# Fitting a nanobody to a PIN domain

The target is a PIN domain-containing protein from the bacterium Asticcacaulis. Its binding site is mostly helical, with leucines, valines and a tryptophan lying among charged and polar side chains.

Target sequence: MTAVLDSSAVLALLWREKGCDIVETYLRDAMISTINLAEVYTKCTERSVDPGVVASVLAKQSVTIVDFSAPQALLAGKLRQQTKALGLSLGDRACLAVAMMERATVVTADKPWANVGLNLKIVVIR

Starting nanobody: DVQLVESGGGLVQPGGSLRLSCAASESIPDYYFMAWYRQGPGEQRELVAVITRSGTTAYADSVKGRFTISRDNAKNMVYLLMSNLRPEDTAVYYCNRLAGNPWGQGTQVTVSS

In silico complex, binder last:
């Protein structure tokens, strides 16, 4: 089953946080938005991990990198109403937009996503 | 608590080769990313190479094409094969998980004629 990973799921894998083994099981046919990758690379920079090396690893995995498109931007904007009370950021809504358009399972480390009320399968890894 | 022991360093002439080894006290397979870093005199520690549990690798531009990282999960070993060594590769080399603590003592590589 195709999955889309949010930033927190990818970071859990990078830093070996609780639930990282679950993220690994989804890597084969996983997708990630370029918006969420920017967040990941920001965290890499903050920890003095060369984001170019991490980008090279991800490019060689079976992970599909999804550019953030105008249709995704519109959907992410529309999702504000349903997600505001849960505190989901623009990056979170970008991840959800990809998942809705691709009918993919969302993989996240953020518990509030379980209550988002969208017609999506959401795996919370911890 | 994983303890990391680096070995295989030494003095080598420019153009030479070395193979570094990293032994873990316990299960390297628990770490999806394993990496080699190096720290030259007066420099900050820099990421040199990374390898995933499945064997996917990536390298810093300064060593691409010359260094090869590998891992043997059954033996809890990570390796760095260094070829065509240059004086600027002189450093203490460390293995660790990505952005990990604590660090081992490292192994010194000196490239000099």
């Amino acid at each position: 089953m195709t999955a889309v990973l949010d930033s927190s799921a990818v970071l859990a894998l990078l830093w070996r946080e609780k639930g990282c083994d679950i993220v690994e099981t989804y890597l084969r046919d996983a997708m990630i938005s370029t918006i969420n990758l920017a967040e990941v690379y920001t965290k890499c920079t903050e920890r003095s991990v060369d984001p170019g090396v991490v980008a090279s690893v991800l490019a060689k995995q079976s992970v599909t990198i999804v550019d953030f498109s105008a249709p995704q931007a519109l959907l992410a904007g529309k999702l504000r109403q349903q997600t505001k009370a849960l505190g989901l950021s623009l990056g979170d809504r970008a991840c959800l937009a990809v998942a809705m358009m691709e009918r993919a399972t969302v993989v996240t480390a953020d518990k509030p996503w379980a209550n988002v009320g969208l017609n999506l399968k959401i795996v919370v890894i911890r | 608590d994983v303890q990391l022991v680096e070995s295989g360093g030494g003095l080598v002439q420019p153009g030479g080769s070395l193979r570094l080894s990293c032994a873990a006290s316990e299960s390297i397979p628990d770490y999806y990313f394993m990496a080699w870093y190096r720290q030259g005199p007066g420099e900050q520690r820099e990421l040199v190479a990374v390898i995933t549990r499945s064997g996917t690798t990536a390298y810093a531009d300064s060593v691409k094409g010359r260094f090869t990282i590998s891992r043997d999960n059954a033996k809890n070993m990570v390796y760095l094969l260094m070829s065509n060594l240059r004086p600027e590769d002189t450093a203490v080399y460390y293995c660790n998980r990505l952005a990990g603590n604590p660090w081992g003592q490292g192994t010194q590589v000196t490239v000099s004629s």

The structures and binding outcomes here are all predictions, with no experimental measurements behind them. Residues are numbered sequentially along each chain, not by an antibody scheme.

The 113-residue nanobody meets the target mainly through its three binding loops, CDR1, CDR2 and CDR3. Each design mutates the best nanobody so far, called the reference, and is compared with it.

## The loops around target Val53, Trp15 and Arg16

Val50→Ile enlarges a CDR2 side chain that rests against target Val53. Predicted binding is sharply reduced, and the model finds no reliable placement for the nanobody. Isoleucine is just as suited to a hydrophobic surface, so the likely problem is room for its extra carbon.

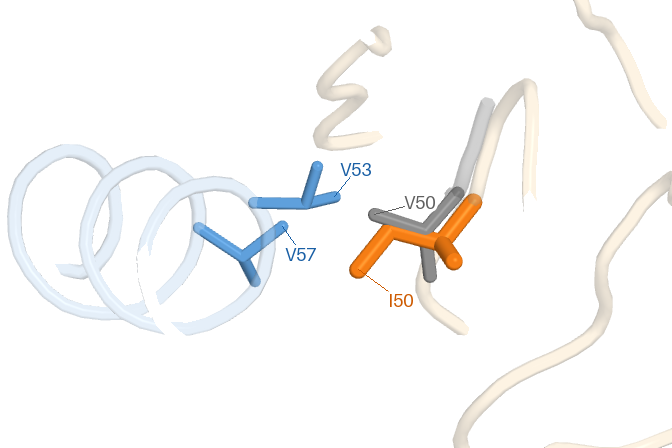
Val50→Ile beside target Val53 and Val57, with the old side chain in gray, the new one in orange and target residues in blue. Dashes in these pictures mark polar contacts in a single prediction; the discussion ignores those that don't recur across predictions.

In CDR3, Ala99→Val adds a branch to a residue touching target Trp15. This design is much less likely to bind, by the model, and has no trustworthy pose. Alanine's methyl may be about all that fits beside the tryptophan.

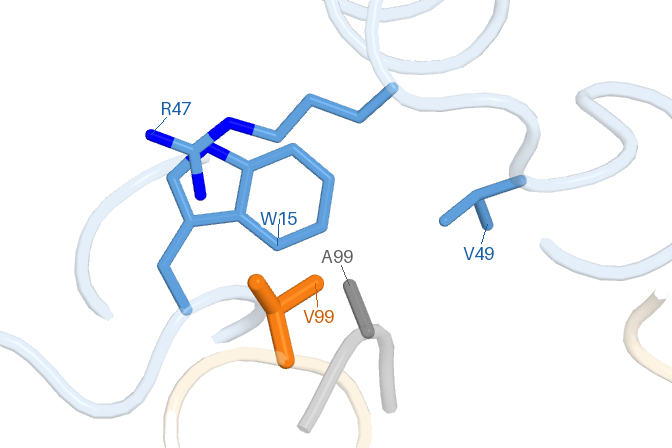
Ala99→Val with target Trp15, Arg47 and Val49.

Asp30→Asn removes a negative charge from a CDR1 residue that only grazes target Arg16. Predicted binding is improved, and this design becomes the reference. Asn30 still just brushes Arg16, but binder Arg97 now lies against that arginine. The benefit may be indirect, through a small adjustment of the loops.

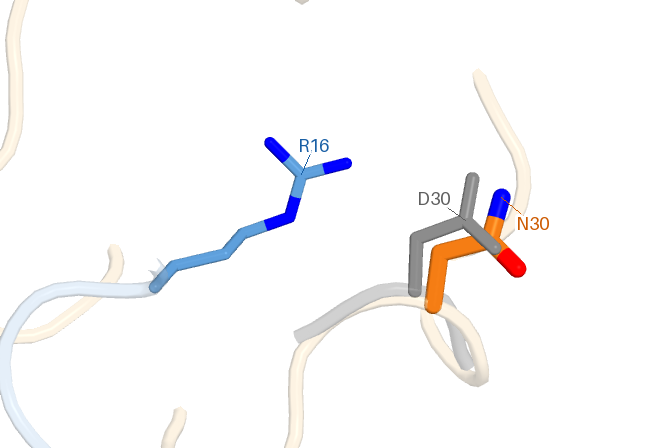
Asp30→Asn near target Arg16.

## Along the target helix from Val53 to Gln61

Thr56→Val/Ala99→Pro alters two loops. In CDR2, Thr56 touches target Val57 and Lys60 and hydrogen-bonds to Gln61, while Ala99 meets target Trp15. The pair is predicted to bind far worse, and no convincing complex forms. Valine lacks threonine's hydroxyl and proline constrains the backbone, so either could be responsible.

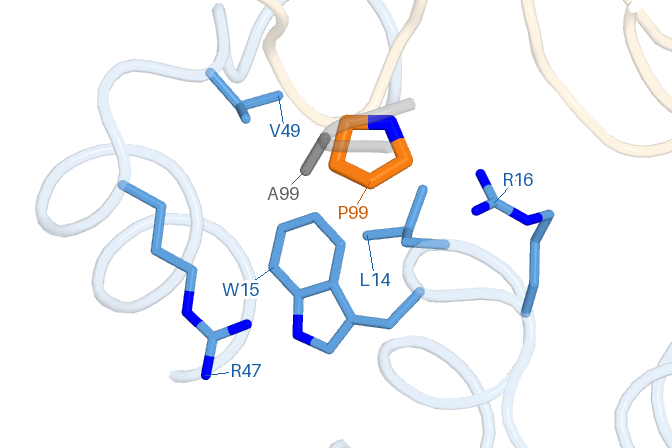
Ala99→Pro among target residues including Leu14, Trp15 and Val49.

Phe33→Met/Ala58→Ile replaces a CDR1 ring lying on target Leu13, Leu14 and Val57, along with a CDR2 methyl against target Val53, Ser56 and Val57. Predicted binding falls steeply, leaving the pose uncertain. Methionine may cover the leucines poorly, or isoleucine may crowd the helix.

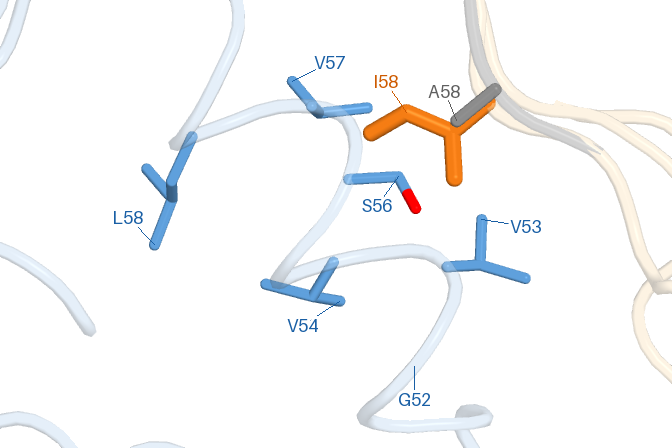
Ala58→Ile laid onto the reference pose, near target Val53, Ser56 and Val57.

Tyr59→Arg puts a positive charge at a CDR2 position that scarcely reaches target Val53. Predicted binding is essentially unchanged, so the reference keeps its tyrosine. Arginine makes the same glancing contact, suggesting that this side chain contributes little to the interface.

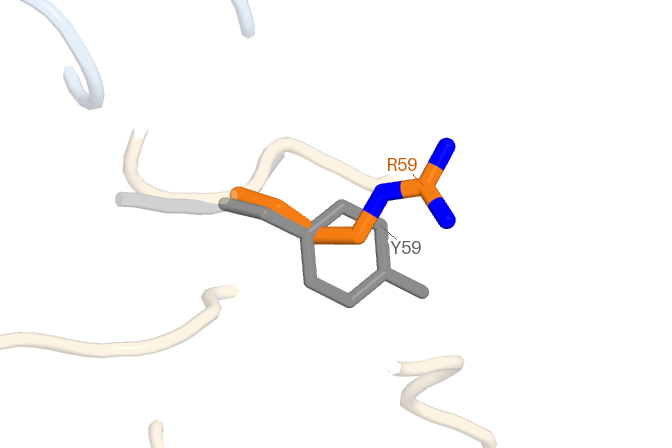
Tyr59→Arg, with no target residue close enough to be drawn.

Thr56→Tyr/Arg97→Phe introduces aromatic rings at two hydrogen-bonding positions. Thr56 bonds to target Gln61 beside Val57 and Lys60, and Arg97 in CDR3 bonds to the backbone of target Trp15 while touching Arg16. The model rates binding as far less likely and cannot settle on a pose. Phenylalanine cannot reproduce arginine's hydrogen bond, and tyrosine may be too bulky, but their effects cannot be separated.

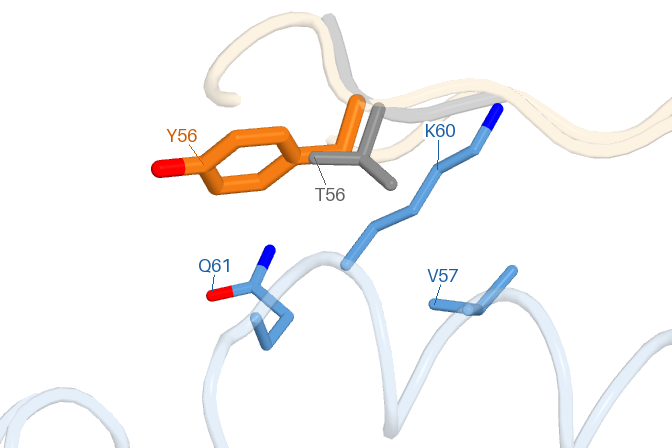
Thr56→Tyr with target Val57, Lys60 and Gln61.

Val50→Ser makes the residue against target Val53 smaller and polar. Predicted binding is greatly reduced, with no dependable pose. Taken with the isoleucine result, this suggests that position 50 needs both a hydrophobic surface and something close to valine's size.

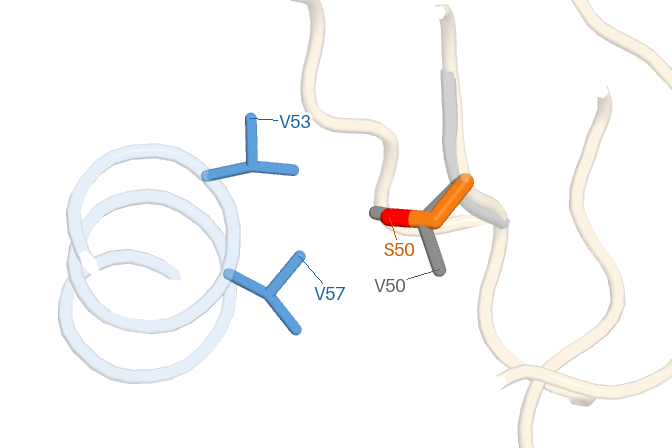
Val50→Ser laid onto the reference pose, beside target Val53 and Val57.

Thr57→Ser trims a methyl from a CDR2 residue whose backbone hydrogen-bonds to target Lys60. The design is predicted to bind better, so Ser57 joins Asn30 in the reference. The backbone bond survives, while binder Arg97 loses its contact with target Arg16. These contacts do not explain the gain.

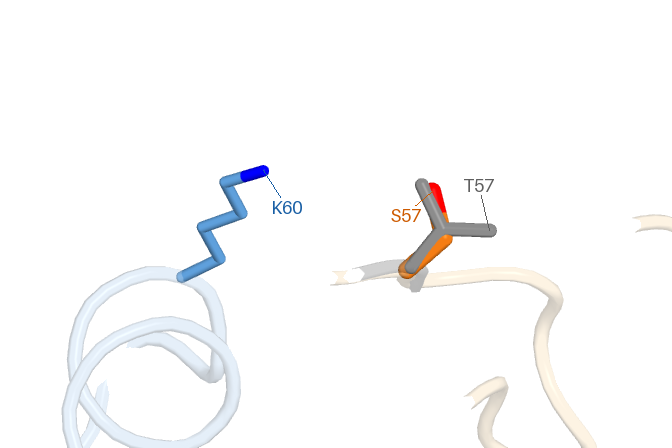
Thr57→Ser next to target Lys60.

Next door, Ala58→Gly removes the methyl that sits against target Val53, Ser56 and Val57. Predicted binding is reduced. Glycine only skims those residues, and binder Arg97 loses its hydrogen bond to the backbone of target Trp15. The methyl probably helps seat the nanobody, and glycine's flexibility may also loosen the loop.

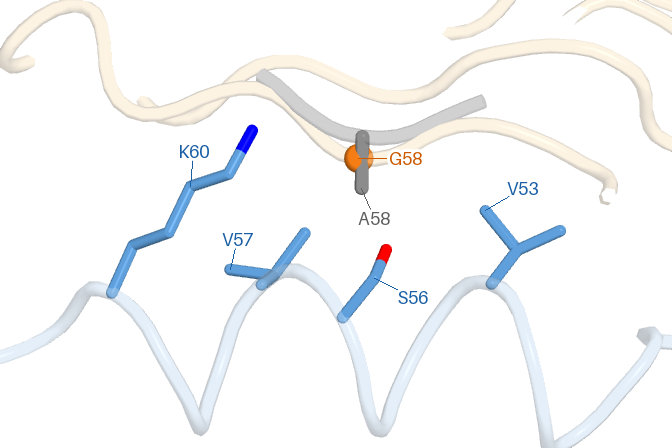
Ala58→Gly facing target Val53, Ser56, Val57 and Lys60.

## The target's leucine patch and Glu24

Phe33→Arg swaps the ring on target Leu13, Leu14 and Val57 for a long, charged side chain. Binding becomes much less likely, by the model, and no reliable complex emerges. Burying a charge is probably costly here, since these hydrophobic side chains cannot replace the water it gives up.

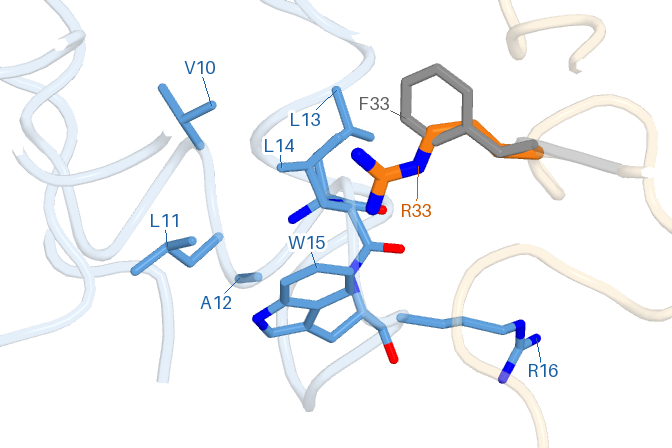
Phe33→Arg laid onto the reference pose, near target Leu13, Leu14 and Trp15.

Tyr32→Ser removes a CDR1 ring that lies against target Leu13, Glu24 and Leu27 and whose hydroxyl bonds to Gln61. The result is a large drop in predicted binding. Serine makes only faint contact with target Leu13, Arg16 and Glu24. Binder Arg53 gains a salt bridge to target Asp21, apparently too little to make up for the missing tyrosine.

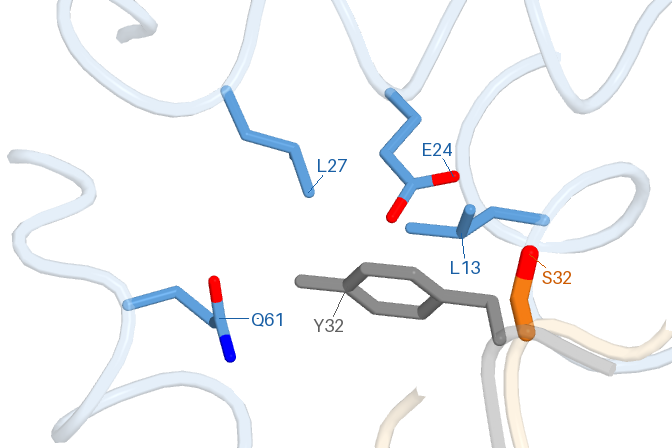
Tyr32→Ser with target Leu13, Glu24, Leu27 and Gln61.

Arg53→Met neutralizes the CDR2 residue that forms a salt bridge with target Glu24. This nanobody is predicted to bind far worse and cannot be placed with confidence. Methionine keeps much of arginine's length, which points to the lost charge pair as the likely cause.

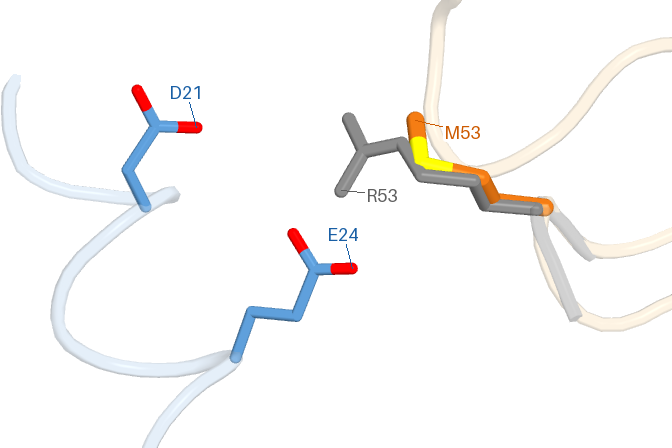
Arg53→Met near target Asp21 and Glu24.

Tyr32→Phe/Asn101→Lys takes the hydroxyl off the ring on target Leu13, Glu24 and Leu27, and adds a charge at a CDR3 position with no lasting target contact. Predicted binding is improved, and both mutations enter the reference. Phe32 keeps the ring contacts without the hydrogen bond to target Gln61, while Lys101 finds no steady partner. Binder Arg97 regains contact with target Arg16, and binder Leu98 loses target Val49. Neither mutation can be credited alone, but comparison with serine suggests that the ring matters more than the hydroxyl.

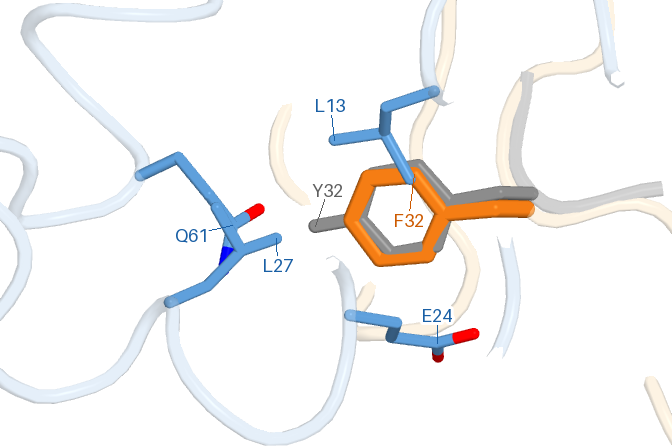
Tyr32→Phe with target Leu13, Glu24, Leu27 and Gln61.

## Polar contacts at target Gln61 and Arg16

Thr52→Ser/Ala58→Ser makes two small changes in CDR2, where Thr52 hydrogen-bonds to target Gln61 and Ala58 touches target Ser56 and Val57. Predicted binding is heavily reduced, and the pose is uncertain. Serine might hold the hydrogen bond less firmly at 52, or bring an unwelcome hydroxyl into a tight space at 58.

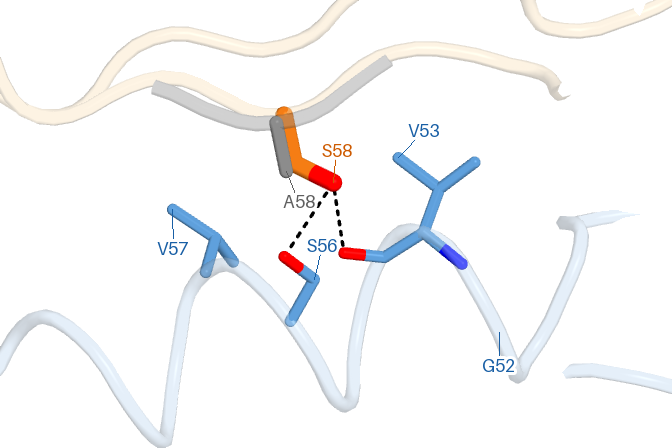
Ala58→Ser facing target Gly52, Val53, Ser56 and Val57.

Tyr31→Asp puts an acid in place of the CDR1 ring resting on target Arg16. By the model, the design is far less likely to bind. Asp31 keeps the contact and even adds a salt bridge to Arg16, and binder Leu98 picks up target Leu14. However, binder Val50 and Ala58 both lose target Val57. The charge pair may come at the price of a shift that spoils hydrophobic packing elsewhere.

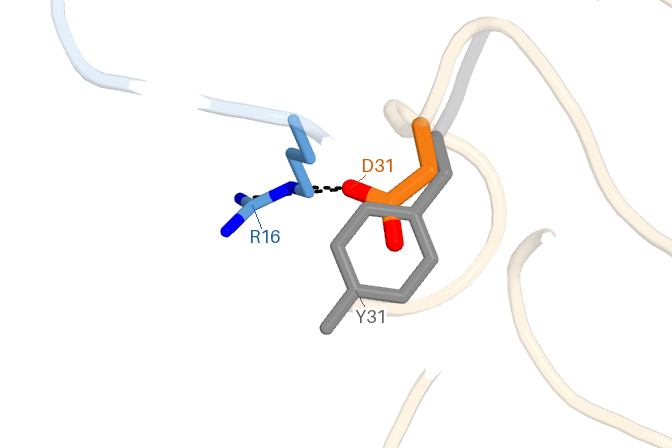
Tyr31→Asp beside target Arg16.

Ser54→Arg/Thr56→Val changes a CDR2 serine that grazes target Gln61, and the threonine that hydrogen-bonds to it while touching target Lys60. Predicted binding is much worse. Arg54 makes no lasting target contact, and Val56 lies against Lys60 and Gln61 without the hydrogen bond. Binder Asn30 gains a backbone hydrogen bond to target Arg16, and binder Leu98 recovers target Val49, but binder Val50 and Arg97 lose target Val57 and Arg16, respectively. The missing hydroxyl is a plausible cause, though Thr56 is never mutated alone.

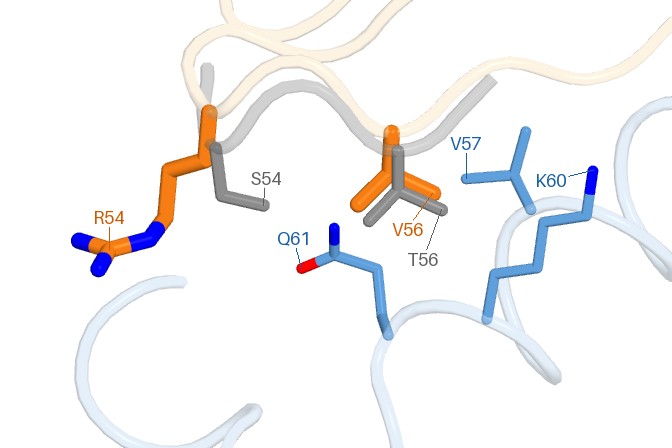
Ser54→Arg/Thr56→Val with target Val57, Lys60 and Gln61.

## The whole interface

The best design carries Asp30→Asn/Tyr32→Phe/Thr57→Ser/Asn101→Lys. It is predicted to bind far better than the starting nanobody, and its interface is modelled with confidence.

Final nanobody: DVQLVESGGGLVQPGGSLRLSCAASESIPNYFFMAWYRQGPGEQRELVAVITRSGTSAYADSVKGRFTISRDNAKNMVYLLMSNLRPEDTAVYYCNRLAGKPWGQGTQVTVSS

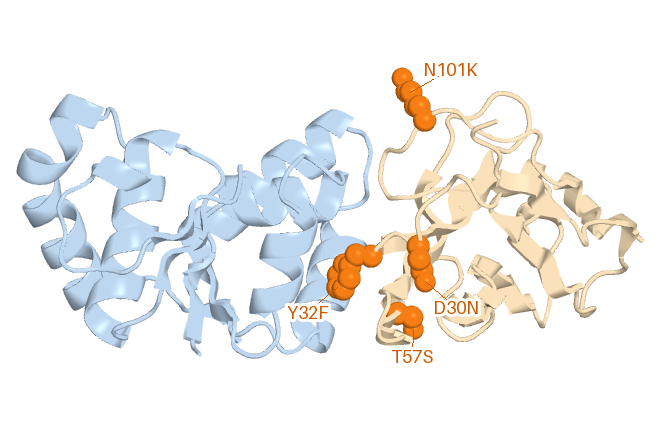
The final complex, with the target in pale blue, the binder in pale orange and side chains that differ from the start as orange spheres.

The predictions favor aromatic rings in CDR1: Tyr31 against target Arg16, and Phe32 and Phe33 across the patch around target Leu13. In CDR2 they favor compact hydrophobic residues, Val50 and Ala58, against the helix bearing target Val53 and Val57, with framework Leu47 alongside. In CDR3, Leu98 and a small Ala99 meet target Trp15.

The favored polar contacts are a salt bridge from binder Arg53 to target Glu24, and hydrogen bonds from Thr52 and Thr56 to target Gln61, from the Ser57 backbone to target Lys60, and from Arg97 to the backbone of target Trp15.

The changes to avoid, by the model, are removing the CDR1 rings, neutralizing position 53, resizing Val50 or Ala58, and enlarging Ala99. A new salt bridge is no guarantee when packing is lost. The predicted gains come from designs that keep the main hydrophobic contacts and make conservative or peripheral changes around them.